# Shaping a minibinder against deoxyribose-phosphate aldolase

The target is deoxyribose-phosphate aldolase from Desulfuromonadales. The site spans helices, strands and loops, where nonpolar patches and exposed backbone lie among charged side chains.

Target sequence: MTSPAPFIDHTLLQAVATTADIHRLCEEAVEYGFAAVCIPPVYVTQAADLLYGSGVAVATVVGFPLGYQPPAQKAAEAAAAVSAGAGEIDMVIHLGAVREGRFDAVTEEIRQVVRAARGAVVKVIIECCYLGDDQKRTLVDCVVAGGAAYVKTSTGFGSGGATLDDVRLLVTAAAGRIQVKAAGGIRDWSACQPLLAAGATRIGTSAGIAIVAGWQASLGGCQ

Starting binder, 89 residues: MSRRERARRRRVRIYRRRFRLFVKRELRAFNAMYPEPTVEQLRTFKRWIRDLLQGLADMNDETVEPLDEVLEEDERELDRRIEEAKRRA

Modelled complex:
């Protein structure tokens, strides 16, 4: 495996994030060749300006982190983010609807966000830590039917983050129809590598630099 | 040309640029994952990108885009790589 950098969404979603923090995050993403930055919606225009022409995407969040906004509000968030310059959207599903078995409603809210994103790519956060395995499998089908490109394991704000078992389950259920993004608690190369090996093709992390450094160190272990 | 038609053309150009950039990023990740991809890995990637674009086009009321134009170069390169991978098999 070559560098993990092409798989990394370099993430800063802390409530106290400042314009200076976003500027530094964008500089790092360009330097390391990360796939995207993932940032608060209020900073999308700044990131789009900083990253213009660089090949690094601007990603932001919708319905984040709890997912309980009405579908029309999630669609409005997506439209605003795309108008401000986002190319990728990480949305959170309505978990209450999942608990009630209302998967058609989940599919429909995904469709509304995808339509509102007008060509920007949508990644759908299902928050695996609150789900049973059958719900995860059914939600992969909802993500496919909704027209999104990715199913994403976790917000990073829930009771649990990415696990190897969940990534394996989602990759198998996706069967090549959509891709899998792992996020939540991925802080070094030793945590990241197994998730990539299991078939995740995006990694949401605030620790992208540490992951690259750990990968580089692993190359020096010649015996 | 009407204001409505100019606005539509602008949205179509933005859509094309975003999707092309997305494909470029996904291909970079794919190449990093699979330095010597199998025929099936290449076919699955190609199918995924085409299906994704088709789904986005179907959901966008304001676009009537020929899929061939958006993916033309990328698909030619993937087809070349599929033929090369067949010879390695």
């Amino acid at each position: 495996m070559t560098s993990p950098a092409p798989f990394i969404d370099h993430t800063l979603l802390q409530a106290v994030a400042t314009t200076a923090d976003i500027h530094r995050l964008c500089e790092e993403a360009v330097e390391y060749g990360f796939a995207a930055v993932c940032i608060p919606p209020v900073y999308v225009t700044q990131a789009a300006d900083l990253l213009y022409g660089s090949g690094v995407a601007v990603a932001t969040v919708v319905g984040f982190p709890l997912g309980y906004q009405p579908p029309a509000q999630k669609a409005a968030e997506a439209a605003a983010a795309v108008s401000a310059g986002a190319g990728e959207i990480d949305m959170v599903i309505h978990l209450g609807a999942v608990r009630e078995g209302r998967f058609d409603a989940v599919t429909e809210e995904i469709r509304q966000v995808v339509r509102a994103a007008r060509g920007a790519v949508v990644k759908v956060i299902i928050e695996c830590c609150y789900l049973g395995d059958d719900q995860k499998r059914t939600l992969v089908d909802c993500v496919v039917a909704g027209g999104a490109a990715y199913v994403k394991t976790s917000t990073g704000f829930g009771s649990g983050g990415a696990t190897l078992d969940d990534v394996r389950l989602l990759v198998t259920a996706a069967a090549g129809r959509i891709q899998v993004k792992a996020a939540g608690g991925i802080r070094d190369w030793s945590a990241c590598q197994p998730l990539l090996a299991a078939g995740a093709t995006r990694i949401g992390t605030s620790a992208g630099i540490a992951i690259v450094a750990g990968w580089q160190a692993s190359l020096g272990g010649c015996q | 040309m009407s204001r409505r038609e100019r606005a539509r053309r602008r949205r179509v150009r933005i859509y094309r640029r975003r999707f092309r950039l997305f494909v470029k990023r996904e291909l970079r990740a794919f190449n990093a994952m699979y330095p010597e991809p199998t025929v099936e890995q290449l076919r699955t990637f190609k199918r995924w990108i085409r299906d994704l674009l088709q789904g986005l086009a179907d959901m966008n009321d304001e676009t009537v885009e020929p899929l061939d134009e958006v993916l033309e170069e990328d698909e030619r390169e993937l087809d070349r790589r599929i033929e090369e991978a067949k010879r390695r098999a």

All structures and binding effects here are computed, and would take experiments to confirm. Each candidate is built on the best design so far, called the template, and compared with it.

## The middle of helix 1

The first candidate, F22M, replaces a binder phenylalanine that rests against target Val121 and Tyr150. The thing to know about F22M is that it greatly weakens the predicted interaction. No reliable pose emerges, perhaps because flexible methionine cannot stand in for a flat, rigid ring.

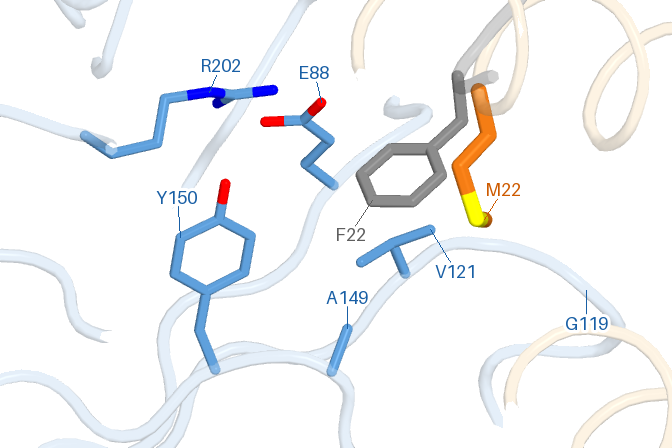
F22M laid onto the template's pose near target Val121 and Tyr150, with the old side chain gray, the new one orange and target residues blue. These views use one predicted model apiece and draw its polar contacts as dashes; only those that persist from model to model count as bonds in the text.

A29I enlarges a binder alanine that touches target Pro6 and Phe7. For this variant, we'd expect binding to be much stronger than the template's. Isoleucine keeps Phe7 and reaches target Thr201 and Arg202, probably filling space that alanine leaves empty. A29I joins the template.

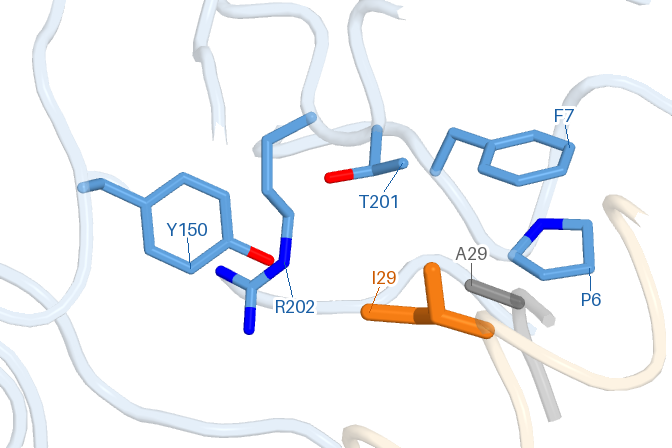
A29I with target Pro6, Phe7, Thr201 and Arg202.

R25S/L56F/N60L changes three binder residues. Arg25 hydrogen-bonds to the backbone of target Ala35 and Gly55 and lies against Ala57. Leu56 grazes target Val114, Gly119 and Gly147, while Asn60 brushes target Arg115. The predicted call is sharply reduced binding. Ser25 only skims target Arg202, Phe56 skims target Gly119, and Leu60 has no steady partner. The lost hydrogen bonds are a plausible cause, though the three effects cannot be separated.

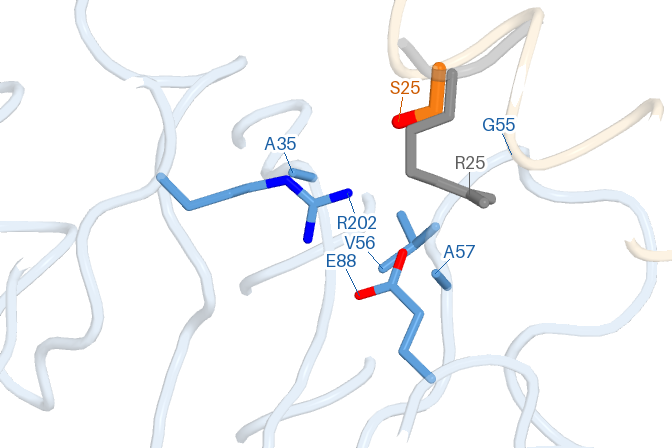
R25S with target Ala35, Gly55, Glu88 and Arg202.

## The flanks of helix 1's binding face

Y15L replaces a binder tyrosine lying against target Arg118 and Gly119. It leaves predicted affinity about as is, and the template stays. Leucine touches the same pair only lightly, suggesting that the ring's closer contact contributes little.

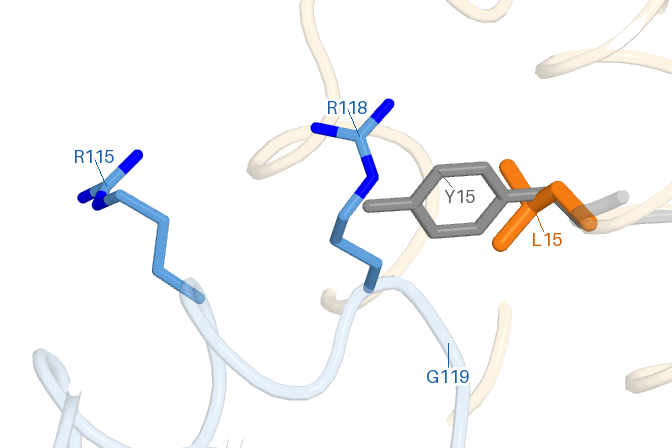
Y15L with target Arg118 and Gly119.

A32R lengthens binder Ala32, which sits against target Pro6 and Phe7 and hydrogen-bonds through its backbone to target Thr2. The main point is that the modelled interaction becomes far weaker. Arginine still meets Pro6 and Phe7, but the Thr2 bond disappears, and binder Arg28 loses its hold on target Pro6 and Gly33. A bulky side chain seems to disrupt this close approach.

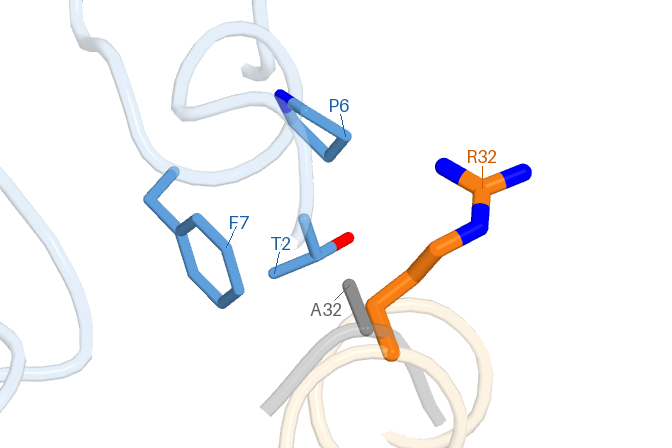
A32R with target Thr2, Pro6 and Phe7.

R18E reverses the charge of binder Arg18, which hydrogen-bonds to the backbone of target Ala117 and Arg118 and contacts Gly119. We'd expect weaker binding than the template's. Glutamate merely brushes target Gly87 and Gly119, and binder Arg25 loses its bond to target Gly55. The likely reason is that arginine can donate hydrogen bonds to backbone carbonyls, whereas glutamate cannot.

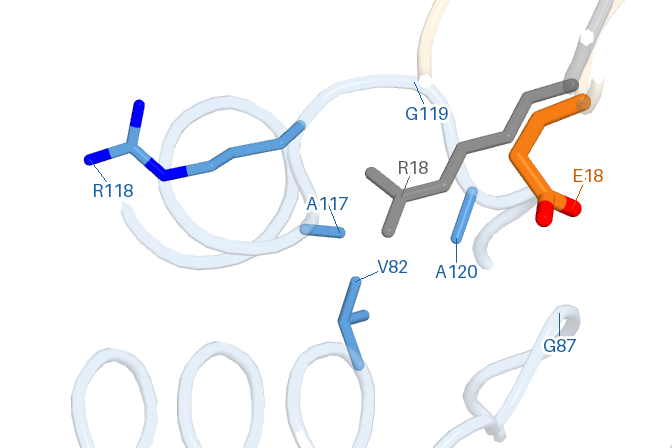
R18E with target Ala117, Arg118 and Gly119.

## Packing along helices 1 and 2

I29L swaps binder Ile29, which contacts target Phe7, Thr201 and Arg202, for its isomer. The prediction is a large drop in binding, with no dependable pose. Since the two residues match in size, shape probably matters: isoleucine branches closer to the backbone than leucine does.

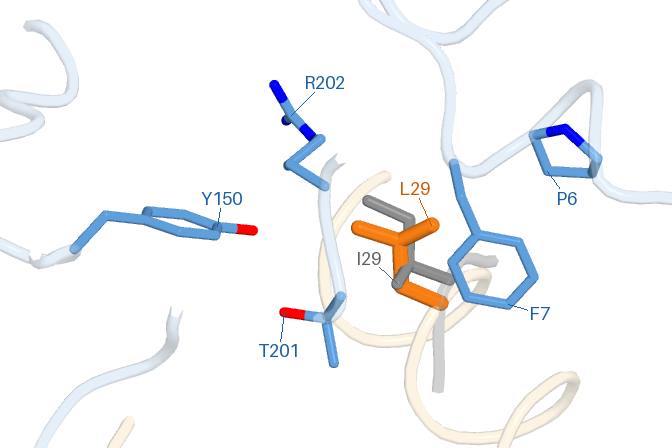
I29L with target Phe7, Thr201 and Arg202.

L52Y puts a ring on helix 2, where binder Leu52 touches target Ala149. This mutation improves predicted affinity. Tyrosine covers target Ala148 as well, and its broader face may suit the surface formed by these small residues. Elsewhere, binder Arg25 eases away from the like charge of target Arg202, although binder Ile29 and Trp48 give up some packing. L52Y is carried forward.

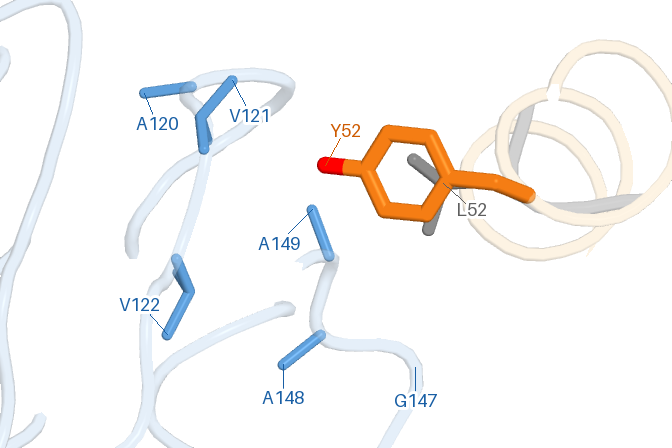
L52Y with target Ala148 and Ala149.

R18A/A32D/Y52L alters binder Arg18, at target Arg118 and Gly119; binder Ala32, at target Thr2, Pro6 and Phe7; and binder Tyr52, at target Ala148 and Ala149. What matters here is that the computed interaction weakens greatly. No trustworthy pose remains to explain why, though lost hydrogen bonding, a charge beside a nonpolar patch and the missing ring could each contribute.

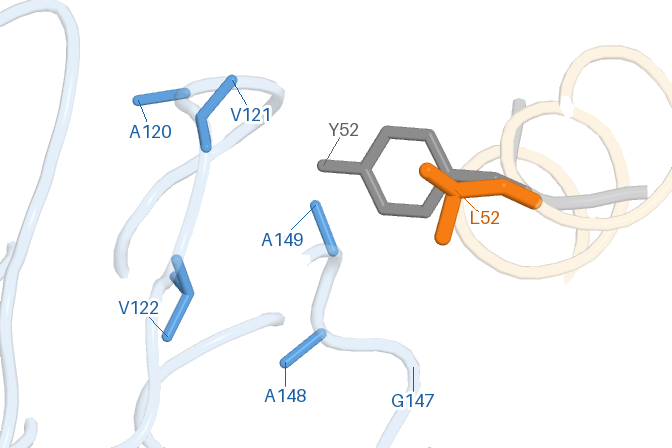
Y52L laid onto the template's pose, with target Ala148 and Ala149.

R25F/T44S/Y52D replaces binder Arg25, which has a salt bridge to target Glu88 alongside its backbone bonds. It also changes binder Thr44, against target Gly176, and binder Tyr52, on the target's alanine pair. We'd expect binding far below the template's. The complex cannot be placed with confidence. Removing arginine's polar bonds and putting a carboxylate against the alanines are both possible causes.

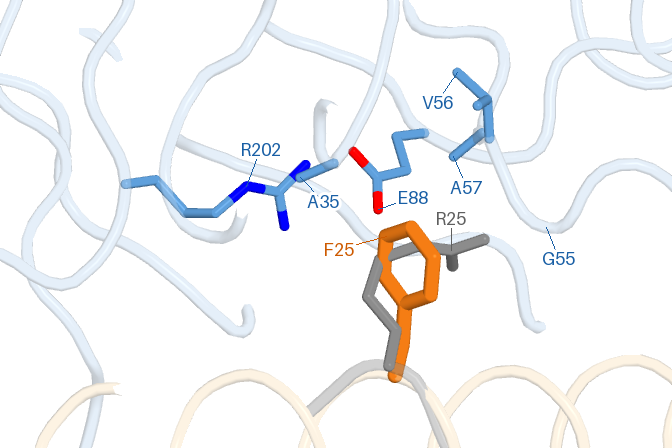
R25F laid onto the template's pose, with target Ala35, Gly55 and Glu88.

## Helix 3 and its neighbors

T63Q/L67V/D74F changes three residues on binder helix 3, none in steady contact with the target. The predicted call is enhanced binding, and all three enter the template. Gln63 just reaches target Arg118 and Gly119, while Val67 and Phe74 find no lasting partner. Binder Phe19 gains packing with target Gly119, as does binder Arg25 with target Ala35, but binder Tyr15 and Thr44 lose some. These contacts do not clearly explain the gain, and no single mutation can take the credit.

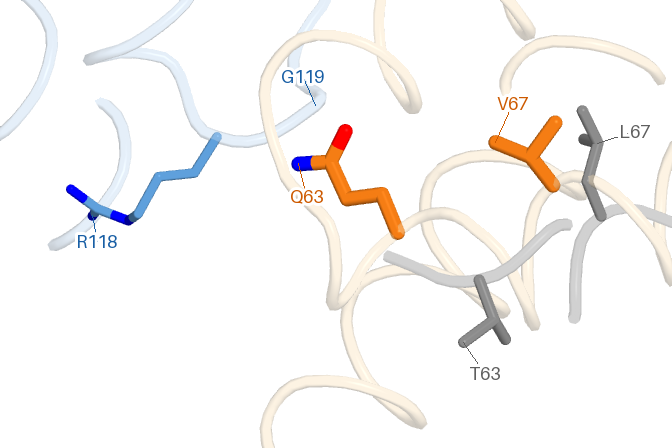
T63Q/L67V near target Arg118 and Gly119, with the old binder laid onto the new pose.

Y52L, now on its own, removes the binder ring that covers target Ala148 and Ala149. It weakens predicted affinity. Leucine retains only Ala149, and renewed contacts from binder Thr44 and Trp48 apparently do not compensate. This supports the idea that tyrosine's wider coverage helps.

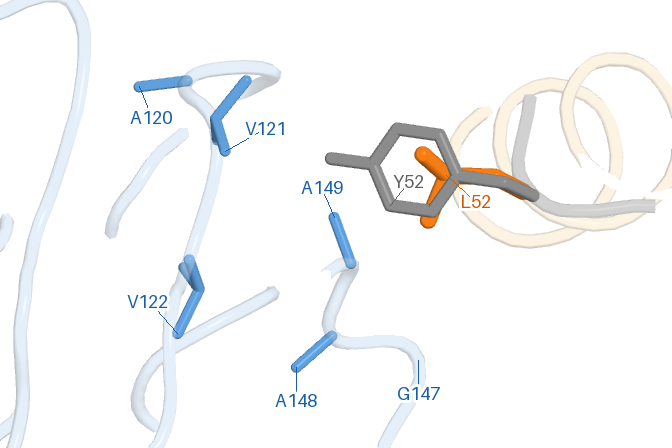
Y52L with target Ala148 and Ala149.

## Polar and aromatic contacts across the site

R25E reverses the charge of binder Arg25, which bonds to target Ala35, Gly55 and Glu88 but again sits near the positive target Arg202. The thing to know is that the modelled interaction weakens severely. Glutamate forms a salt bridge with Arg202 and still touches Ala35, yet loses the backbone bonds and the Glu88 bridge. Arginine's network appears to be worth much more than relief from one repulsion.

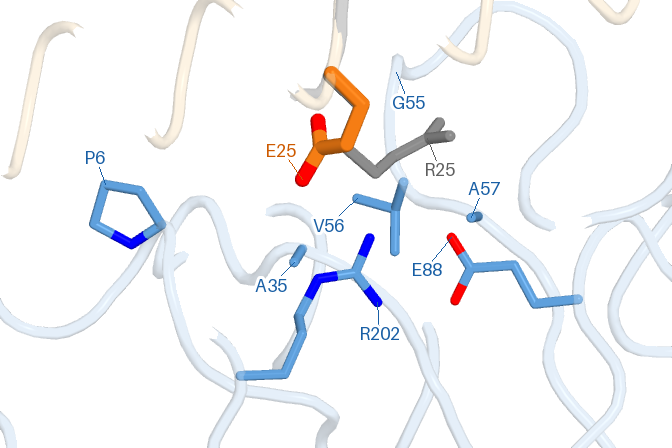
R25E with target Ala35, Gly55, Glu88 and Arg202.

R18Q/A32S/Y52F changes binder Arg18, bonded to the backbone of target Arg118; binder Ala32, against target Thr2, Pro6 and Phe7; and binder Tyr52, over the target's alanine pair. We'd expect much weaker binding than the template's. The pose shifts: Gln18 only grazes target Arg118, Ser32 loses target Pro6, and Phe52 keeps both alanines. The contacts point toward positions 18 and 32, but a role for the tyrosine hydroxyl cannot be excluded.

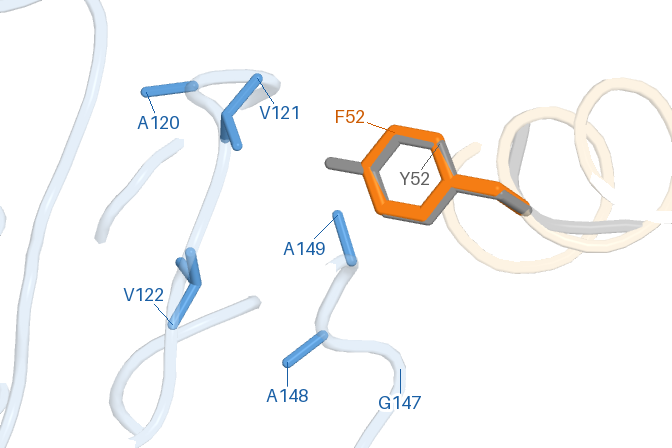
Y52F with target Ala148 and Ala149.

R17Q neutralizes binder Arg17, which lightly brushes the target's own Tyr52. The prediction is essentially unchanged binding, so the template stays. Glutamine makes no steady contact, and binder Ile29 loses touch with target Arg202. Position 17 is probably too peripheral to matter much.

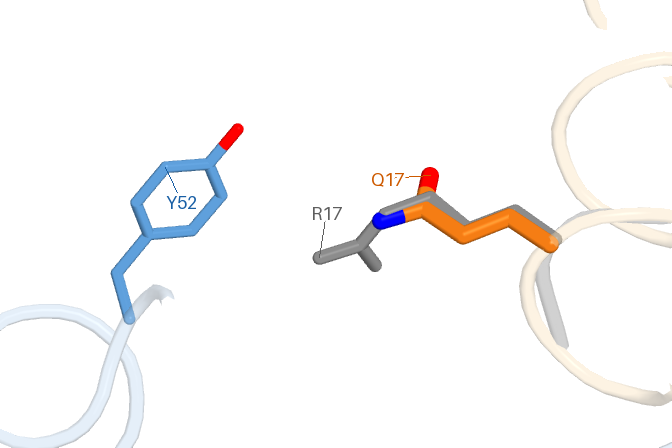
R17Q with target Tyr52.

W48Y shrinks binder Trp48, which lies against target Arg177 and Gln179 and hydrogen-bonds to the Arg177 backbone. It leaves computed affinity roughly where it is and is not adopted. Tyrosine loses that bond but settles against target Ile178 and Gln179, suggesting that either aromatic residue can serve.

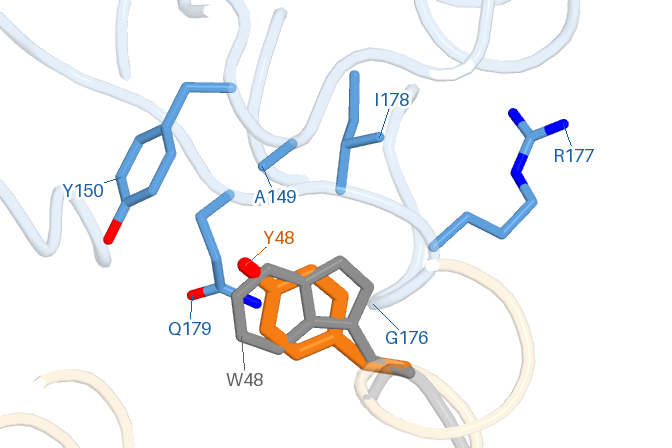
W48Y with target Arg177, Ile178 and Gln179.

## The whole interface

The best design carries A29I/L52Y/T63Q/L67V/D74F. It has a confidently modelled interface and is predicted to bind far better than the start.

Final sequence: MSRRERARRRRVRIYRRRFRLFVKRELRIFNAMYPEPTVEQLRTFKRWIRDYLQGLADMNDEQVEPVDEVLEEFERELDRRIEEAKRRA

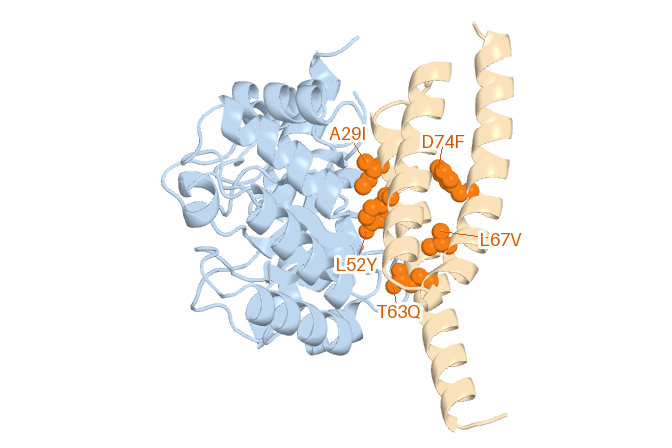
The final complex, with the target pale blue, the binder pale orange and side chains that differ from the start as orange spheres.

On binder helix 1, the predictions favor phenylalanine at 22 against target Val121, isoleucine at 29 beside target Phe7, and a small alanine at 32. They also favor binder arginines at 18 and 25, both bonding to target backbone and the latter pairing with target Glu88. Binder Glu26, Arg28, Met33 and Met59 make further contacts, but their importance is untested.

On helix 2, the predictions prefer tyrosine over leucine at 52 and accept tryptophan or tyrosine at 48. The helix 3 mutations are favored as a set, while binder positions 15 and 17 tolerate the substitutions tried. The changes predicted to be worth avoiding are acidic residues at 18 or 25, a long charged side chain at 32, and the seemingly mild swaps to methionine at 22 or leucine at 29.